Editing a nanobody against a Nudix hydrolase domain

The target was a Nudix hydrolase domain-containing protein from unclassified Phycisphaerae.

Target sequence: MQTPVREGVVIVVVRDSRFLVIRRAAGILAGGAWCFVGGAIESGESQPAAAAREFHEEIGGRIRPIRKVWESCPSPTLKLHWWLAELNGEALRANPAEVAEFRWCTADEIERLEGLLPGNREFLTLLAQGELTL

Starting nanobody, numbered sequentially along its chain: QVQLQESGGGLVQAGGSLRLSCAASGSISSFESTDWDRQAPGKQRELVATIFSDGDTYYADSVKGRFTISRDNAKNTVYLQMNSLKPEDTAVYYCNALSLDRSFTYLDYWGQGTQVTVSS

Predicted complex (target, then binder):
Amino acid sequence: MQTPVREGVVIVVVRDSRFLVIRRAAGILAGGAWCFVGGAIESGESQPAAAAREFHEEIGGRIRPIRKVWESCPSPTLKLHWWLAELNGEALRANPAEVAEFRWCTADEIERLEGLLPGNREFLTLLAQGELTL
Amino acid sequence: QVQLQESGGGLVQAGGSLRLSCAASGSISSFESTDWDRQAPGKQRELVATIFSDGDTYYADSVKGRFTISRDNAKNTVYLQMNSLKPEDTAVYYCNALSLDRSFTYLDYWGQGTQVTVSS
Repeated sequence: MQTPVREGVVIVVVRDSRFLVIRRAAGILAGGAWCFVGGAIESGESQPAAAAREFHEEIGGRIRPIRKVWESCPSPTLKLHWWLAELNGEALRANPAEVAEFRWCTADEIERLEGLLPGNREFLTLLAQGELTL
Repeated sequence: QVQLQESGGGLVQAGGSLRLSCAASGSISSFESTDWDRQAPGKQRELVATIFSDGDTYYADSVKGRFTISRDNAKNTVYLQMNSLKPEDTAVYYCNALSLDRSFTYLDYWGQGTQVTVSS
């Protein structure tokens, strides 16, 4: 690709067979929708560092990034790196400007959420089909 | 909320030209990118051209030098100028817009498509 590619991370935090998902605050893009935590990779920043930083900025906790589990490309110039991570024991505090609530859900529960963003639904579909492993 | 409507398709002889329009119901300056895709009968949908918020463009190899994507912010419209048309350009052309925020959440919007038919 010869044009600039914008790259982000999506953070898949798993605990006791449940995923951490957030409901987006009202007034931002896709407000009220459900998704995994994500954000930009800054210049010179590694993917695991970006994951840890973005998670802390949005939810207040710390994570231990484990490994990349998927790359998705919603457009020719947008790439998302999906990282498995573990929560490092701290209490979470949602940033209310961006996160209205968070929830620990099984994959089946997430698939039934109203307003789950399409790229996040694709991840769960691939996981259920055995195309991805955690 | 955002609606995209394509127009400008039709029947044209090989070697001819058409200009497609994609009119948005909201401000196009808020999109990270706008794409033209096409789908010929029995084929997978393919990306044709992209224009980004900063004005950079991308073209598929099959259309480089023949097609030009452009944007008019005052009219909330993205154009695809198609020159030197070939029968293999026959397809339904779709407009697709992408909104992206700092958390890398994205939404995309699609038009209904406009038919382009290039006869020999």

All structures and binding outcomes described here were predicted by computer rather than measured.

The first step, F104L with T105V in CDR3, brought a predicted loss. The binder's F104 had lain against target R6, E7, G8, G39, A40, L78 and L80, and leucine no longer reached the glycines or each of their neighbouring interactions intact: binder S103 lost its hydrogen bonds to target R24 and the G39 backbone. Valine, lacking threonine's hydroxyl, gave up another bond to R24, along with contact with target L117. Either edit could have been responsible, and neither was kept.

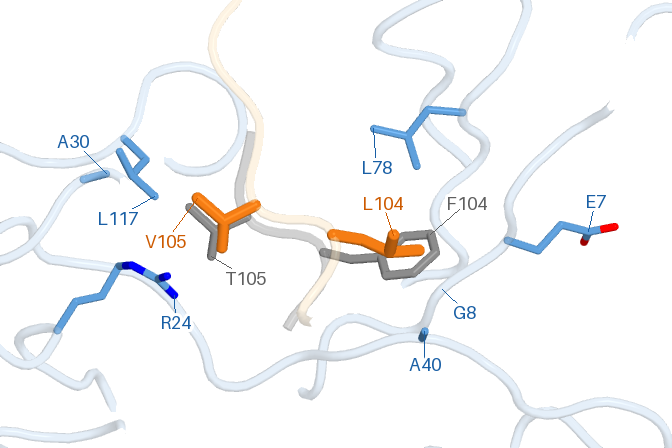
F104L and T105V near target E7, G8, R24 and L78, with old side chains gray, new ones orange and target residues blue. Dashes in these pictures mark polar contacts in a single prediction; the text follows the consensus of the predictions, so the two can differ.

S99R and R102K, also in CDR3, gave a predicted gain. Position 99 rested on target L29 before and after, while position 102 still only grazed target G39, A40 and E98. Elsewhere, binder F52 picked up contact with target R6. These small shifts did not clearly explain the result. The variant became the parent, the design on which further edits were made.

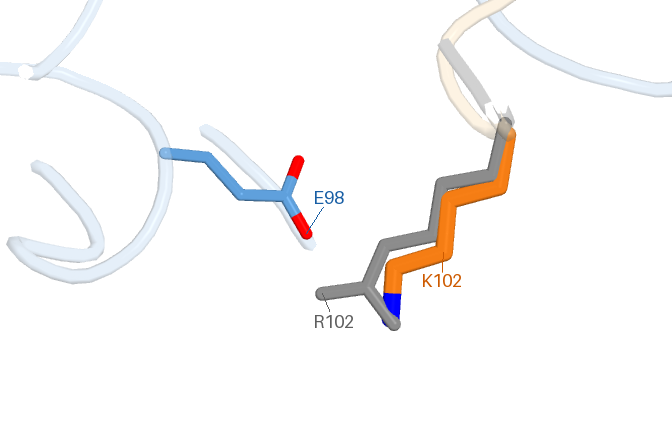
R102K beside target E98.

E32W in CDR1 and Y59D in CDR2 left predicted binding about level. Tryptophan traded the glutamate's salt bridge with target R6 for packing against R6 and L78, and aspartate lost a faint contact with target M1. The added packing may have offset the missing charge pair. The parent was retained.

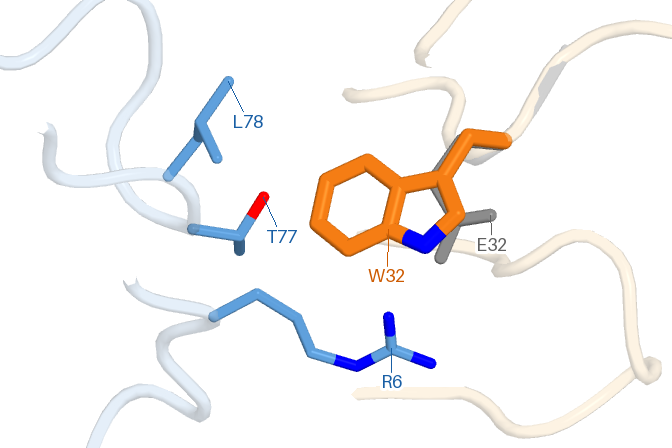
E32W with target R6, T77 and L78.

A large predicted loss followed L98F and D101T in CDR3, and the variant could not be placed reliably on the target. In the parent, L98 touched target L78, while D101 formed a salt bridge with target R24 and leaned on L29. The ring may have been too bulky, and threonine could not supply the negative charge, but the two effects were not separated.

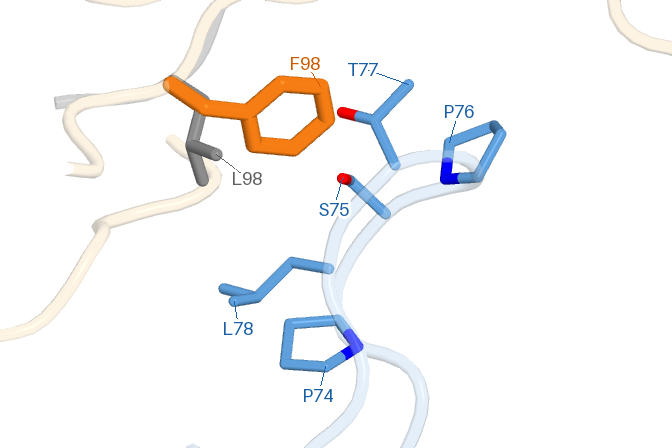
L98F near target P74 to L78, with the variant laid onto the parent's pose.

S103I alone in CDR3 produced a large predicted loss, with no dependable model of the complex. The serine had hydrogen-bonded to target R24 and, backbone to backbone, to G39. Isoleucine has no hydroxyl and is bulkier, so it probably suited this polar site poorly.

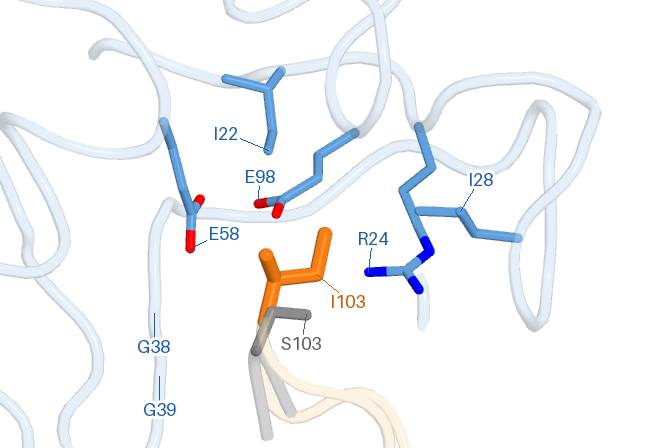
S103I among target R24, G38, G39, E58 and E98.

Pairing S33Q in CDR1 with L107H in CDR3 led to a large predicted loss. The binder's S33 had only brushed target T77, whereas L107 had lain on target L29 and A30. Glutamine might have crowded the first site, or the more polar histidine might have matched the second badly. The variant's placement was too uncertain to tell.

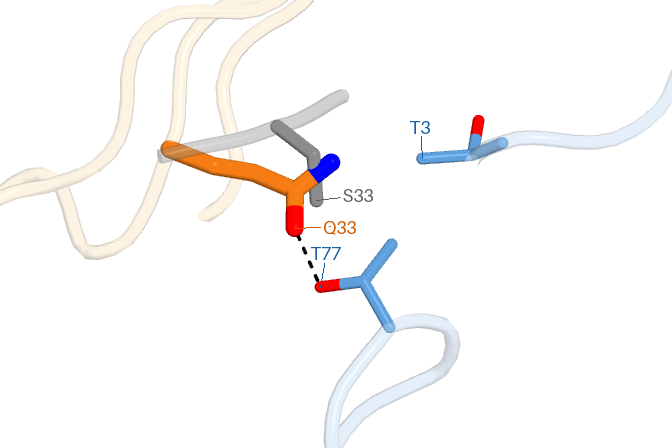
S33Q near target T3 and T77.

F52Y in CDR2, with D101N and F104Y in CDR3, resulted in a large predicted loss and no trustworthy binding geometry. In the parent, F52 met target P4, R6 and T77, and F104 filled the site between target G8, G39, L78 and L80. Each tyrosine added a hydroxyl that would need room and a partner, while asparagine removed the charge that had paired with target R24. Any of these could have contributed.

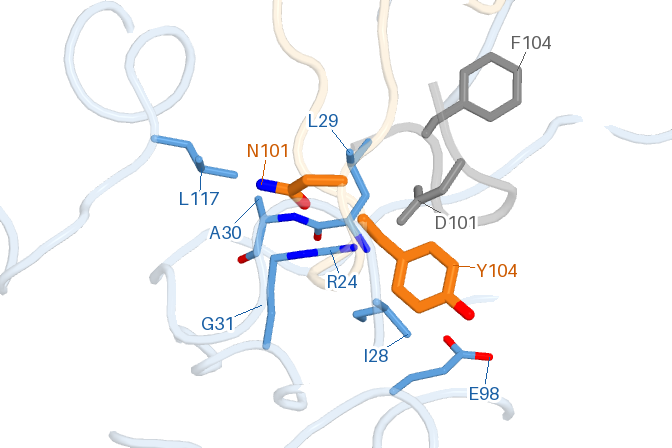
F104Y and D101N with target R24, I28 to G31, E98 and L117, the variant laid onto the parent's pose.

The single CDR2 edit Y58Q came out as a predicted loss. Tyrosine had covered target T3 and P4, whereas glutamine touched Q2 instead. An aromatic ring offers a broad face to proline, which a flexible amide probably could not replace. The parent from the second step still stood.

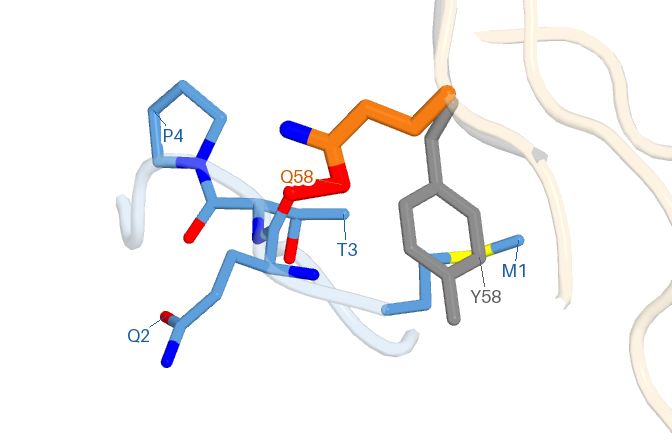
Y58Q beside target M1 to P4, with the old binder laid onto the new pose.

D108L, toward the end of CDR3, yielded a large predicted gain. Aspartate had scarcely reached target P74, but leucine settled against it. Proline's ring is largely nonpolar, so exchanging a charged group for a hydrocarbon side chain likely improved the match. Made alone, this edit could be credited with the result, and it was carried forward.

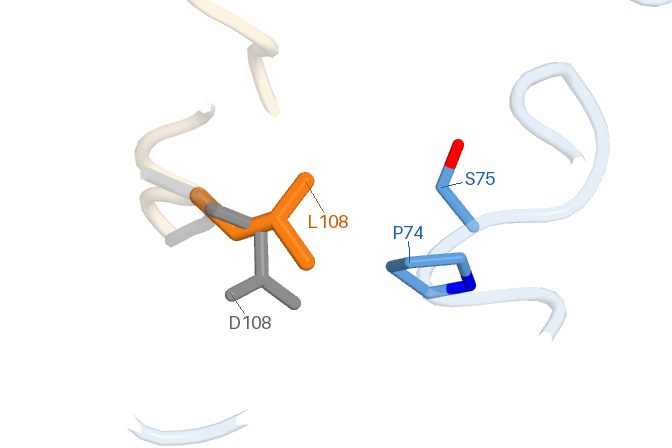
D108L beside target P74 and S75.

S33A in CDR1, together with F52L and T57A in CDR2, made for a predicted gain. Alanine 33 sat against target T77, which serine had only skimmed. Leucine 52 kept target P4 but released R6 and T77, and position 57 had no lasting contact in either form. Binder L47 and T50 gained contacts with target M1 and T3 respectively, while binder K102 lost a backbone hydrogen bond to target A40. Smaller side chains may have let the target's N-terminal segment fit more closely. All three edits entered the new parent, their individual worth unknown.

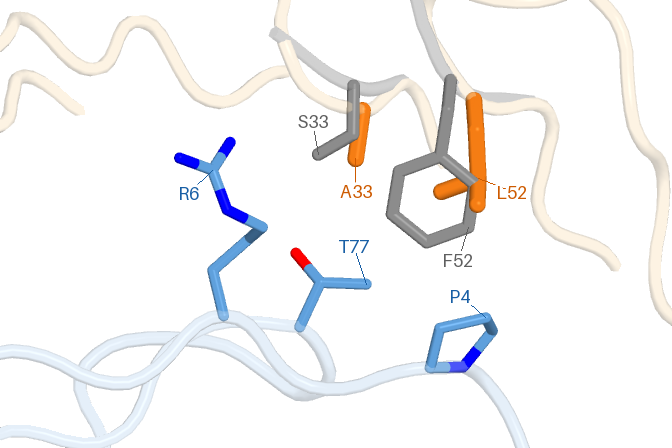
F52L and S33A with target P4, R6 and T77.

With D56G in CDR2 and R99E in CDR3, predicted binding was essentially unchanged. Position 56 stayed clear of the target, and glutamate 99 lay on target L29 as arginine and serine had. That contact thus seemed indifferent to charge. Neither edit was adopted.

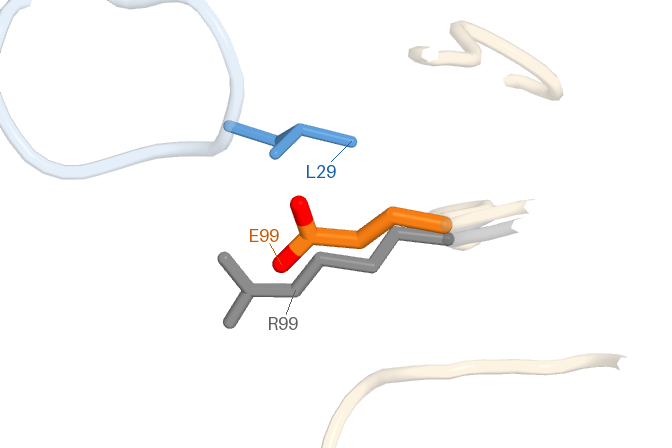
R99E beside target L29.

S103I, applied to the updated parent, registered a predicted loss. This time the complex could be modelled, and isoleucine lay against target E58 and E98, with the hydrogen bonds to R24 and G39 gone. Trading those bonds for a nonpolar group beside acidic residues was probably unfavorable, in keeping with the earlier result for this edit.

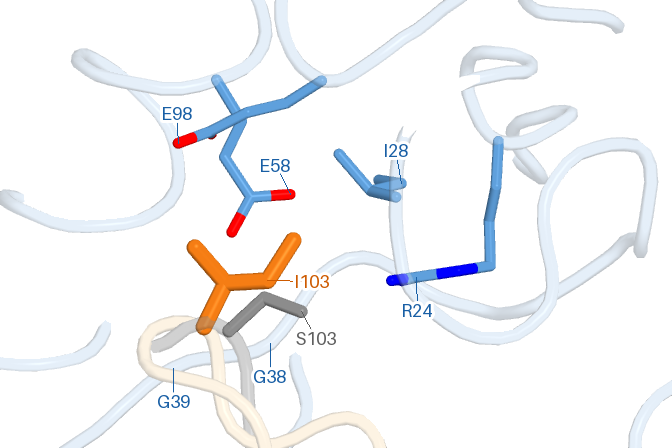
S103I with target R24, G39, E58 and E98.

A predicted loss came from T50A in CDR2 and F104M in CDR3. Alanine retained little of the contact with target T3. Methionine reached most of the phenylalanine's partners but missed target L78, perhaps because a flexible chain filled the site less well than a flat ring. Binder Y58 gained contact with target M1 and K102 recovered its backbone bond to A40, but these were evidently not enough.

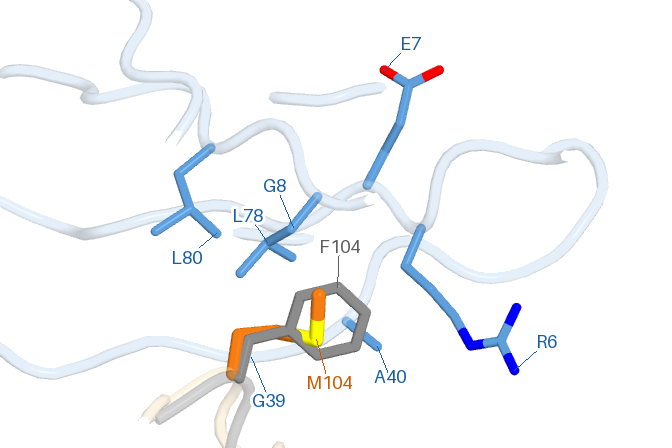
F104M among target R6 to G8, G39, A40, L78 and L80.

Y58L in CDR2 and S103G in CDR3 together amounted to a predicted loss. Leucine held target T3 but not P4, and binder T50 also came away from T3. Glycine preserved the backbone bond to target G39 but had no side chain to offer R24. Since both glycine and isoleucine appeared in losses, the hydroxyl at 103 may have mattered as well as its small size, although Y58L could also account for this result.

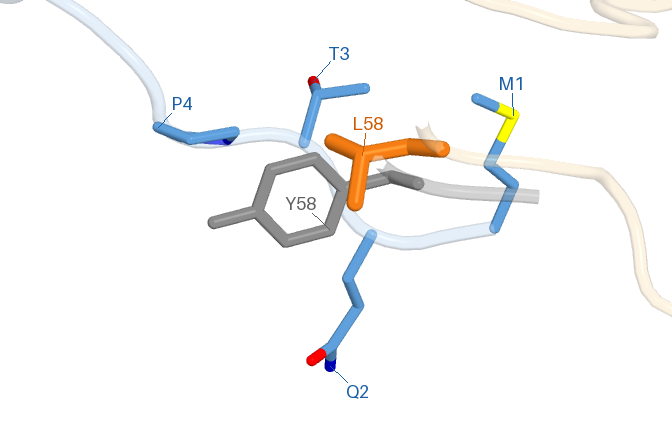
Y58L beside target M1 to P4.

Combining Y58G and Y59S in CDR2 with F104L in CDR3 caused a large predicted loss. Glycine abandoned target T3 and P4, leaving position 58, like 59, only glancing off M1. Leucine 104 missed target G8, G39 and L80, and binder A33 lost target T77. As in the first step, binder S103 lost its bonds to R24 and G39, suggesting that the ring at 104 helped hold its neighbour in place.

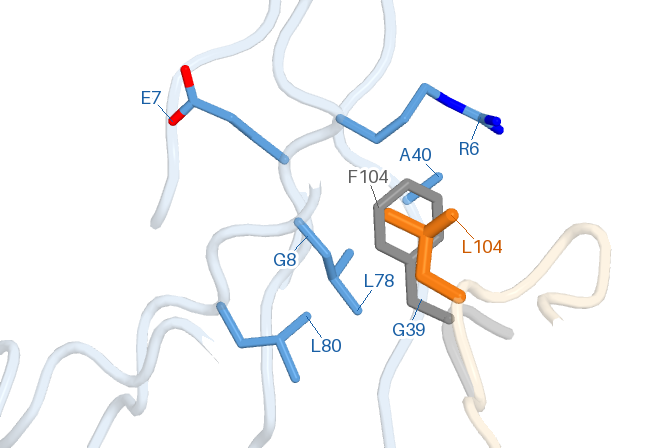
F104L among target R6 to G8, G39, A40, L78 and L80.

S30R in CDR1 made no appreciable difference to predicted binding. Neither serine nor arginine engaged the target steadily, so the added charge apparently had no partner. The parent stayed as it was.

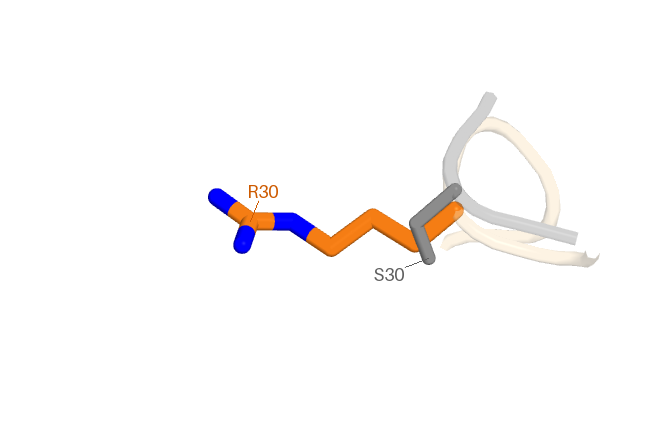
S30R, with no target residue close enough to be drawn.

Y59M in CDR2, with L100M and F104N in CDR3, incurred a large predicted loss. The methionines kept the earlier contacts, 59 faintly with target M1 and 100 with target R6 and L78. Asparagine hydrogen-bonded to target R6 and the E7 backbone but no longer covered G8, G39 or L80, and binder S103 lost its bond to R24. Binder D35 and Y58 gained contacts with target P76 and M1 respectively. The new polar bonds probably could not make up for the missing ring.

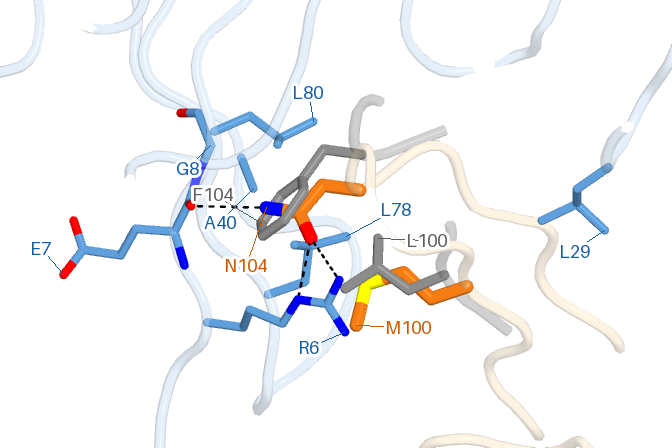
F104N and L100M with target R6 to G8, L29, A40, L78 and L80.

The best design was the parent formed in the tenth step, carrying S33A, F52L, T57A, S99R, R102K and D108L. It showed a large predicted gain over the start, with a confidently modelled interface.

Final sequence: QVQLQESGGGLVQAGGSLRLSCAASGSISSFEATDWDRQAPGKQRELVATILSDGDAYYADSVKGRFTISRDNAKNTVYLQMNSLKPEDTAVYYCNALRLDKSFTYLLYWGQGTQVTVSS

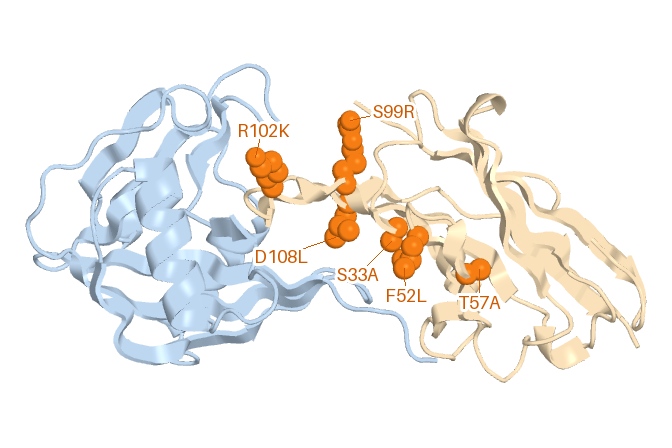
The final complex, with the target pale blue, the binder pale orange and side chains that differ from the start as orange spheres.

For this target, the predictions favored an interface carried mainly by CDR3. Binder F104 spanned target R6 to G8, G39, A40, L78 and L80, and every variant replacing it fared worse, although always with other edits present. Target R24 was best served by an acid at binder 101 and small hydroxyl-bearing residues at 103 and 105, with the evidence firmest for S103. Binder L98, L100 and Y106 covered target L78, L107 met L29, and leucine at 108 against target P74 gave the clearest single predicted gain.

Outside CDR3, the predictions favored tyrosine at binder 58 over target T3 and P4, and, less certainly, alanine at 33, threonine at 50 and leucine at 52. Binder positions 30, 32, 56 and 99 appeared to tolerate the changes tried. The predictions argued against removing the ring at 58, exchanging the phenylalanine at 104, placing a bulky nonpolar residue at 103, or stripping target R24 of its polar partners.